# A helical minibinder against Streptomyces peptidase M23

This site on peptidase M23 from Streptomyces posed a problem of mixed chemistry. It was built mostly from loops, where aromatic rings lay close to acidic and basic side chains. A binder had to cover the rings without stranding the neighbouring charges away from water or a partner.

Target sequence: MRVRSFFAAAALALGTIALNTAPAQAAYDDGVCNSGELCMYYHSTEYGASSFRDFYDEAPNHHLEVFLSSGAGKGQVVGNNASSAKCAGTRYNYAIFFNSNFNGQRHNHTCDGVRRNTPGWLQNNNASSYEPF

Starting minibinder, 82 residues: MSDRERKLRYYRRRKELRRNLNYSFAELLEELKFATLVLQLRFNDLADGDITEGQREELIDFIEVMIEEIEDIIEDMEEVLQ

Here is the predicted structure of the unmutated complex.
């Protein structure tokens, strides 16, 4: 089901929720790979299980973050140290950049929910990312 | 929920967090730098010749949200200086 037939009902539900309880949305950037996030993995796919760090939309400097999930690479800095990525639940790709602040060469990573290797020139050379649009 | 609605909720939560934690002037300055960078990034997306009309409309709406966010941060900075 790719169409949100309950668009009006979802809007009403959002309008009636007291914002003093903000569940689920506070879980971004926390070591759990949620829909709408980019999850960057320490290992390329051929090495199997790997720690990852999740990012919601704009991450201007991967060097400020560490891998959070269990597995190889946990606790290491993410900048210039990730070799594969996964994203899902977005209309567009995630863009991953060679330099911080969305500079340098850009790779558009397909967001189909499957962990895939980033291109060789970007493996261990990642510095920033965001979801266009 | 649409991508636009998800992003609006995300930025609303950032504003609430910033105000609930009583961000210092230095923290607000970092938030302003971030918001400005995001705004520039979305103007670059808007200038892309390959976007659809629907993408353009969503980008314009998002740019308006980011301008409001910048104005809110500046208001908070002015209040800290008082």
């Amino acid at each position: 089901m790719r169409v949100r037939s309950f668009f009006a009902a979802a809007a009403l539900a959002l309008g009636t929720i007291a914002l003093n309880t903000a569940p689920a949305q506070a879980a971004y950037d926390d070591g759990v790979c949620n829909s709408g996030e980019l999850c960057m993995y320490y290992h390329s796919t051929e090495y199997g299980a790997s720690s990852f760090r999740d990012f919601y939309d704009e991450a201007p400097n991967h060097h400020l973050e560490v891998f959070l999930s269990s597995g190889a690479g946990k606790g290491q800095v993410v900048g210039n140290n990730a070799s594969s990525a996964k994203c899902a639940g977005t209309r567009y790709n995630y863009a991953i950049f060679f330099n911080s602040n969305f500079n340098g060469q850009r790779h558009n990573h397909t967001c189909d929910g499957v962990r895939r290797n980033t291109p060789g020139w970007l493996q261990n050379n990642n510095a920033s990312s965001y979801e266009p649009f | 929920m649409s991508d636009r609605e998800r992003k609006l909720r995300y930025y609303r939560r950032r504003k609430e967090l910033r105000r609930n934690l009583n961000y210092s002037f230095a923290e607000l300055l970092e938030e302003l730098k971030f918001a400005t960078l995001v705004l520039q990034l979305r103007f670059n997306d808007l200038a892309d010749g390959d976007i659809t009309e629907g993408q353009r409309e969503e980008l314009i709406d998002f740019i308006e949200v980011m301008i409001e966010e910048i104005e809110d941060i500046i208001e908070d900075m002015e209040e800290v200086l008082q």

All structures and outcomes were computed, with each verdict resting on how a structure prediction model rated the interface and none on an assay.

In the starting model, binder helix 1 laid Y10 against target Y28 and Y56 and paired K7 with target D57. Helix 2 brought L37 and L41 to target F102, and R42 to target D57 and E58. Helix 3 and the loop before it met target R91, Y92 and the terminal F133. Each round made a mutation in the incumbent, the best design up to that point.

## Around target F133 and F102

Round 1 tested L59→I in helix 3, which was predicted to be tolerated. The binder moved, but isoleucine rested against target F133 as leucine had, suggesting that either branching pattern could serve the ring. With no gain, the starting design remained the incumbent.

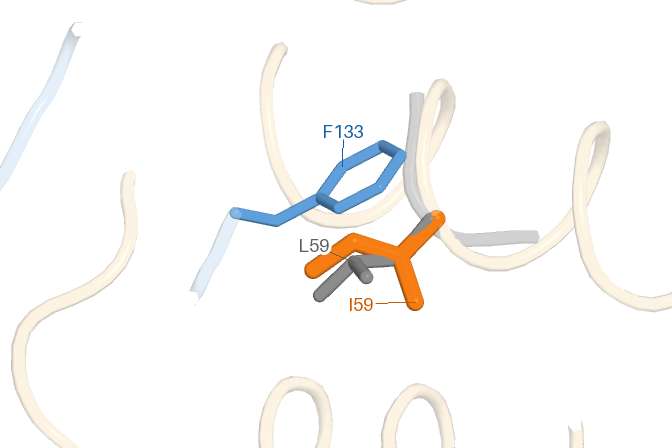
L59→I beside target F133, with the old side chain in gray, the new one in orange and the target in blue. Each close-up shows one of several predicted models, with close polar atoms joined by dashes; the text follows the consensus of the predictions, so the two can differ.

In round 2, L37→F in helix 2 was predicted to be damaging. Leucine had fitted against target N101 and F102, whereas the variant could not be placed reliably. A rigid ring may have been too bulky for that loop, though there were no dependable new contacts to check. Leucine stayed.

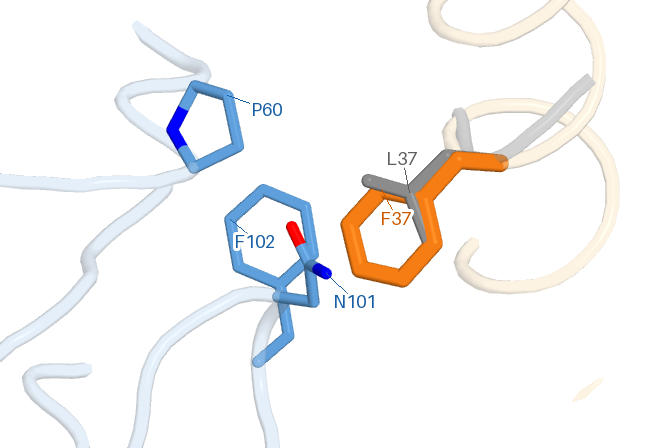
L37→F laid onto the earlier pose, near target P60, N101 and F102.

R9→T, in round 3, was expected to leave binding about the same. Neither side chain at this helix 1 position held a lasting contact with the target, which probably explained the indifference. The binder shifted and its D45 reached target P132, but the mutation was not carried forward.

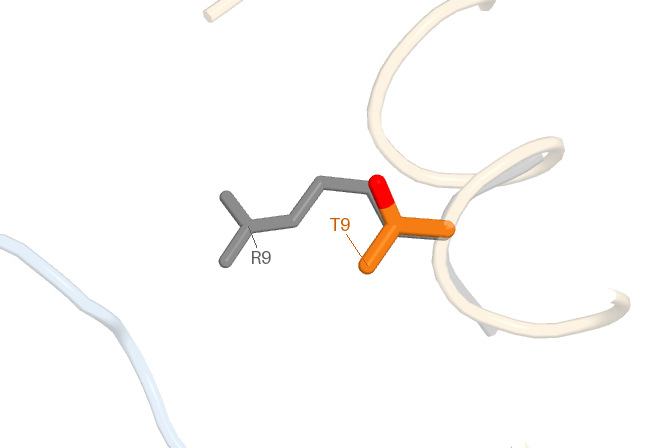
R9→T, with no target residue near enough to be drawn.

Round 4 introduced K7→I in helix 1, and the variant was expected to be a weaker binder. Lysine had formed a salt bridge with target D57, hydrogen-bonded to the backbone of target E131 and F133, and leaned on F133. Isoleucine could supply none of the polar interactions, a likely reason that the model found no convincing placement. Lysine was retained.

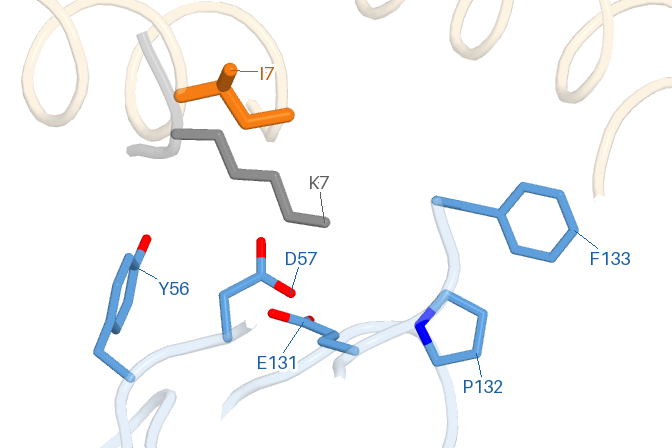
K7→I laid onto the earlier pose, among target Y56, D57, E131, P132 and F133.

## Target R91, Y92 and the C-terminal tail

In round 5, D3→Y in helix 1 was predicted to be tolerated. Aspartate had hydrogen-bonded to the backbone of target R91 while sitting near the like charge of E131. Tyrosine bonded to target D57 and lay against R91 and F133, but binder K7 lost its bonds to the target backbone. Gains and losses seemed to cancel, and the incumbent stood.

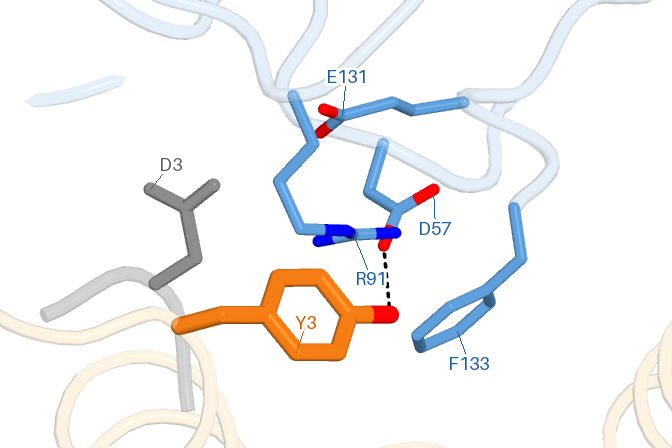
D3→Y with target D57, R91, E131 and F133.

Round 6 tried Q55→M in helix 3, with little change in expected binding. Glutamine had touched target Y92 and F133, while methionine touched R91 and Y92. As the binder resettled, its R42 and D45 picked up contacts with target F133, and its K7 and I51 gave some up. This apparently even trade was not adopted.

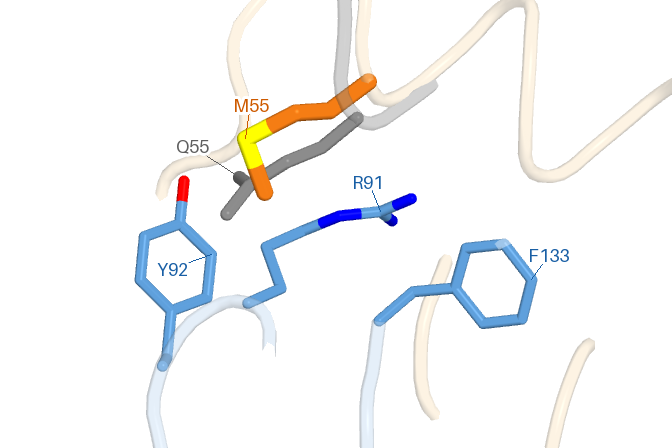
Q55→M next to target R91, Y92 and F133.

Binder E58→V in helix 3, the mutation of round 7, was predicted to be strongly advantageous. Glutamate had made a salt bridge with target R91, whereas valine nestled against both R91 and F133. In the shifted pose, binder D3 took over the salt bridge and binder F62 gained contact with target E131 and P132, although binder K7 lost its bonds to the target backbone. Better nonpolar cover for the tail, with R91 still paired, plausibly explained the gain. This variant became the incumbent.

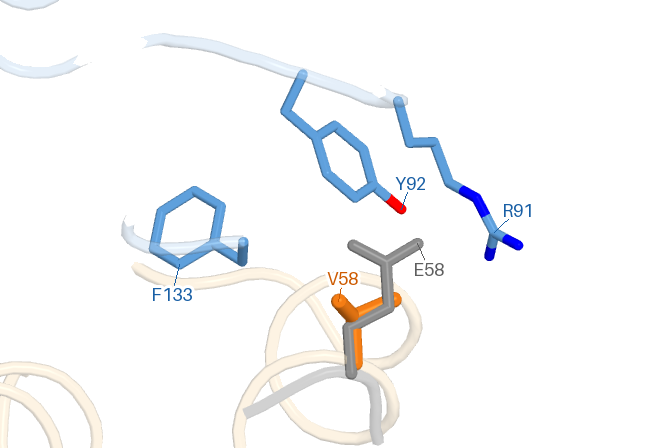
Binder E58→V with target R91, Y92 and F133.

Round 8 made F62→S, one turn along helix 3, and the result was expected to be a far weaker binder. Phenylalanine had spanned target E131, P132 and F133, while serine made no persistent contact. The small polar group presumably left the tail uncovered, and phenylalanine was kept.

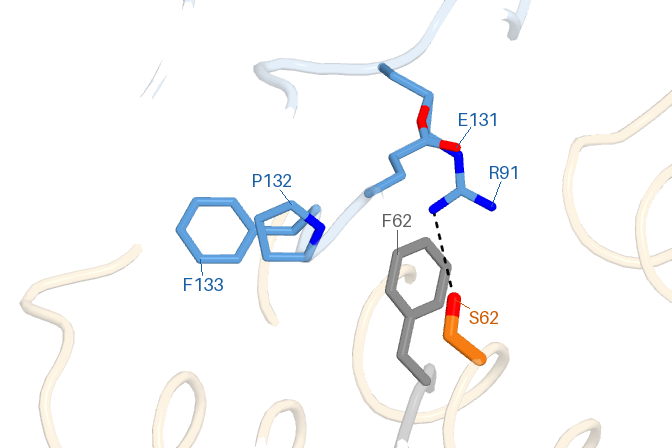
F62→S near target R91, E131, P132 and F133.

## The aromatic loops and target P60

In round 9, L41→Y in helix 2 was predicted to be severely damaging. Leucine had sat against target F102 and Y130. Tyrosine kept F102 and hydrogen-bonded to target N103 and the N101 backbone, but the binder moved and this position lost Y130. The new polar bonds apparently could not replace a close aliphatic fit against both rings, so leucine remained.

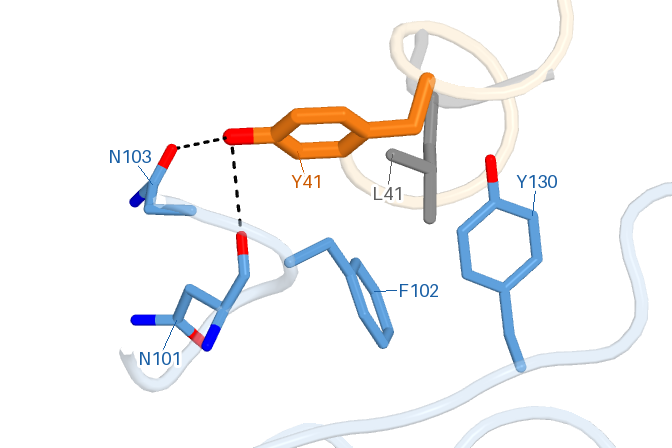
L41→Y among target N101, F102, N103 and Y130.

Round 10 tested Q55→E, giving what was expected to be a much weaker binder. Both side chains lay against target Y92 and F133, so the contacts alone did not explain the result. Since neutral methionine had been tolerated earlier, the cost may have come from partly burying a negative charge. The mutation was dropped.

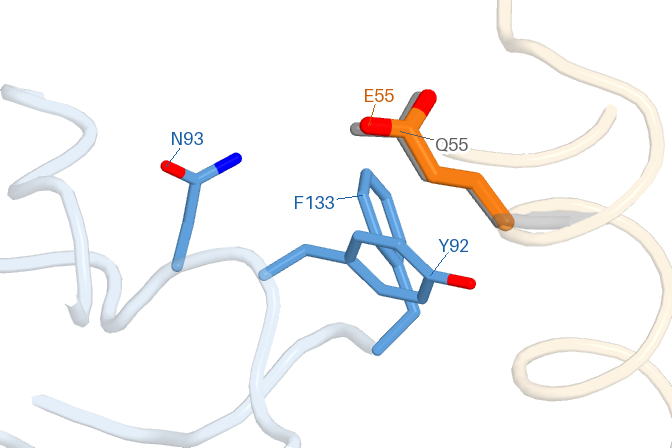
Q55→E beside target Y92, N93 and F133.

F34→Y in helix 2 followed in round 11 and was predicted to be damaging. Phenylalanine had touched target E58, P60 and F102, but after a change in pose tyrosine reached only P60. There may have been too little room for the added hydroxyl. The incumbent was unchanged.

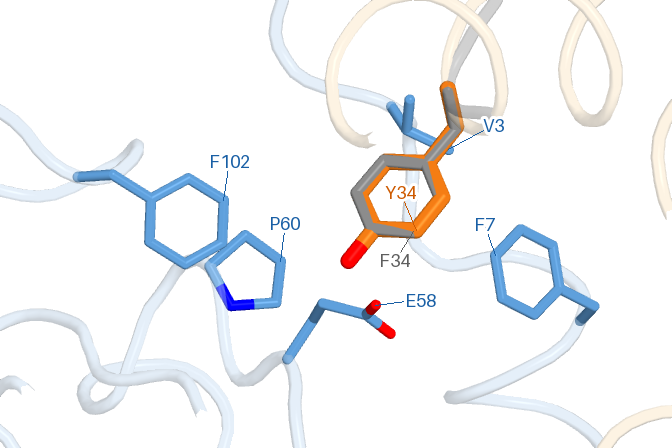
F34→Y with target V3, F7, E58, P60 and F102.

## The rim of the interface

In round 12, R13→H in helix 1 was predicted to be advantageous. Arginine had only grazed target A27 and Y28, whereas histidine settled against L14 and Y28. The binder also met the target's N-terminal segment, with its L17, E30 and E31 reaching target A10, V3 and F6, respectively. A compact ring probably suited this largely nonpolar spot better than a long, charged chain. H13 joined V58 in the incumbent.

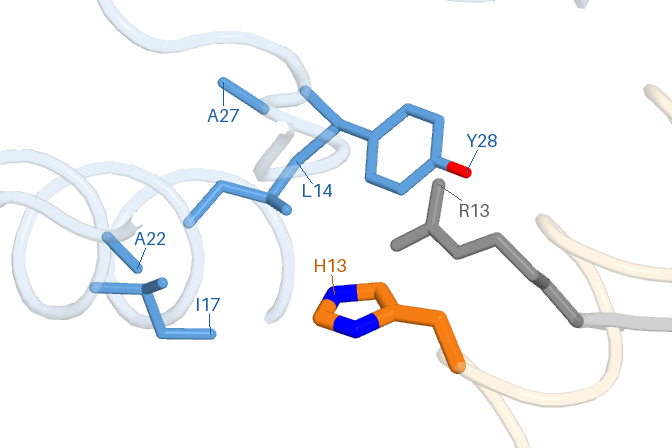
R13→H near target L14, I17, A22, A27 and Y28.

Round 13 placed I51→L in the loop before helix 3, where it was predicted to be tolerated. Either isomer touched target F133, suggesting some freedom of shape here. Elsewhere the binder gained contact with target I17 and lost it with target A10 and V3. The incumbent kept isoleucine.

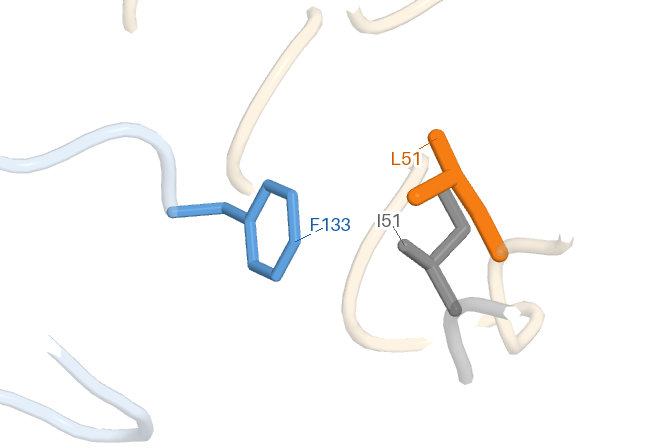
I51→L beside target F133.

With E30→Q in helix 2, the round 14 variant was expected to be a weaker binder. Glutamate had rested against target V3, and glutamine found no stable partner. That loss was a poor explanation, because the same contact had vanished harmlessly in the previous round. The charge may have mattered, though no salt bridge supported that idea. Glutamate stayed.

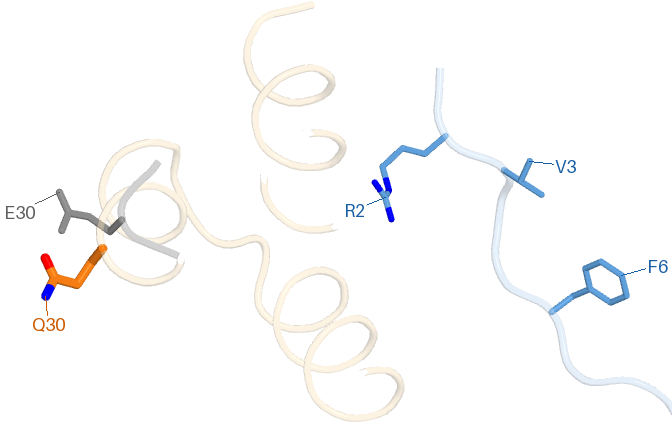
E30→Q with target R2, V3 and F6.

## Along the target loop from Y56 to P60

Round 15 tried F62→E, which was predicted to be damaging. The ring's contacts with target E131, P132 and F133 gave way to a salt bridge with target R91, and the new carboxylate sat close to the acidic target D57 and E58. Repulsion may have contributed, but the feature shared with the serine variant was the loss of cover for the tail. The mutation was set aside.

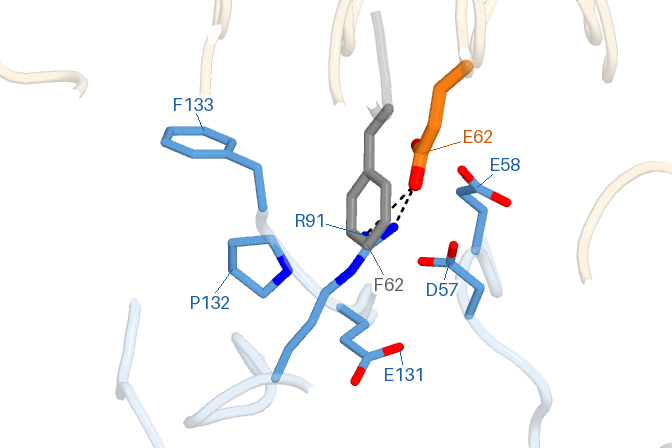
F62→E among target D57, E58, R91, E131, P132 and F133.

In round 16, Y10→R in helix 1 produced what was expected to be a far weaker binder. Tyrosine had lain against target Y28 and Y56. Arginine kept Y56, bonded to its backbone and formed a salt bridge with target D29, but left Y28. Binder D3 and R6 also lost their salt bridges to target R91 and E131. The aromatic fit appeared to be worth more than the new charge pair, and tyrosine was retained.

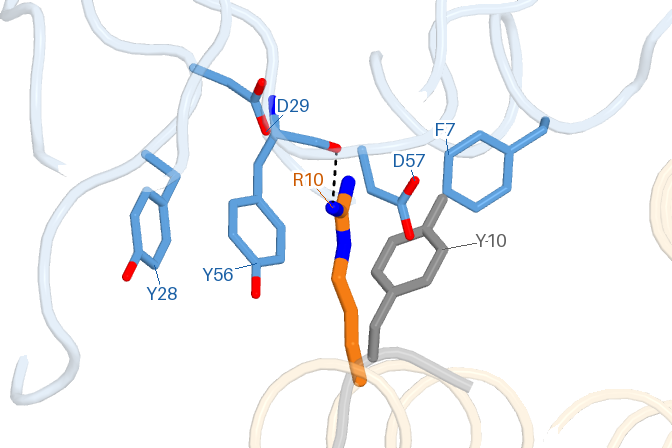
Y10→R with target F7, Y28, D29, Y56 and D57.

Round 17 made F34→A, and this variant was expected to be a stronger binder. Phenylalanine had touched target F7, E58, P60 and F102, while alanine touched only P60. The binder resettled, however, so that its Y11 hydrogen-bonded to target D57 and leaned on target E58, and its L37 regained target N101. Read alongside F34→Y, this suggested that a large ring here kept other residues from seating well. A34 was carried into the incumbent.

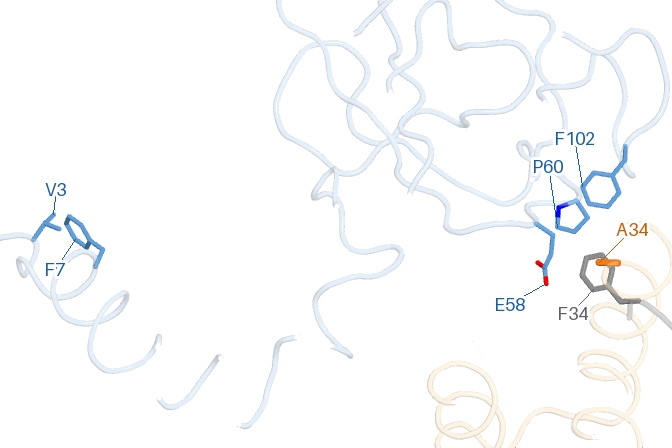
F34→A near target V3, F7, E58, P60 and F102.

M66→Y in helix 3, tested in round 18, was predicted to be damaging. Methionine had just brushed target D57 and E58, whereas tyrosine pressed against target E58 and hydrogen-bonded to it. The added contacts did not account for the decline, although shielding that carboxylate from water could have been costly. Methionine was kept.

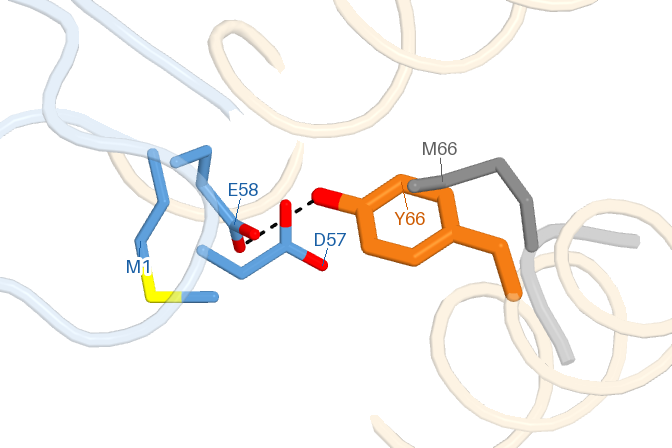
M66→Y beside target M1, D57 and E58.

## The whole interface

The best-ranked design was that of round 17, carrying the binder mutations R13→H, F34→A and E58→V. Its interface was modelled with confidence, and it was expected to be a far stronger binder than the start.

Final sequence: MSDRERKLRYYRHRKELRRNLNYSFAELLEELKAATLVLQLRFNDLADGDITEGQREVLIDFIEVMIEEIEDIIEDMEEVLQ

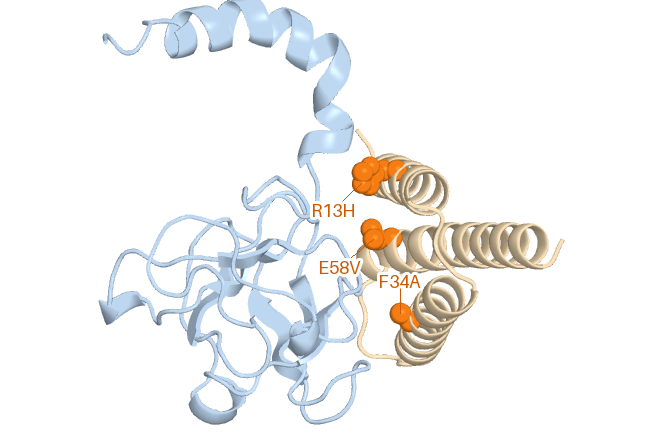
The final complex, with the target in pale blue, the binder in pale orange and the side chains from R13→H, F34→A and E58→V as orange spheres.

The predictions favored nonpolar cover for the target's aromatic residues. That meant an aromatic ring at binder position 10 for target Y28 and Y56, with a compact histidine at 13 beside Y28. It also meant leucines at binder 37 and 41 for the surface around target F102 and Y130, and binder V58 and F62 over the tail ending in target F133. Binder positions 51 and 59 accepted either leucine or isoleucine, while 55 did best uncharged and 34 did best small.

Charge was favored where it met a suitable partner. In the final model, binder K7 and R42 paired with target D57, binder R6 and K7 with target E131, and binder D3 and D45 with target R91 and R106, respectively. Of these binder residues, K7 appeared important, D3 was replaceable in the starting design, and the others went untested. Glutamate was also preferred to glutamine at binder 30, for unclear reasons, although the contacts with the target's N-terminal segment did not persist.

The predictions argued against aromatic bulk at binder 34, 37, 41 and 66, against acids at 55, 58 and 62, and against giving up the rings at 10 and 62. Above all, they favored keeping a close nonpolar fit on the target's rings over trading it for another hydrogen bond or salt bridge.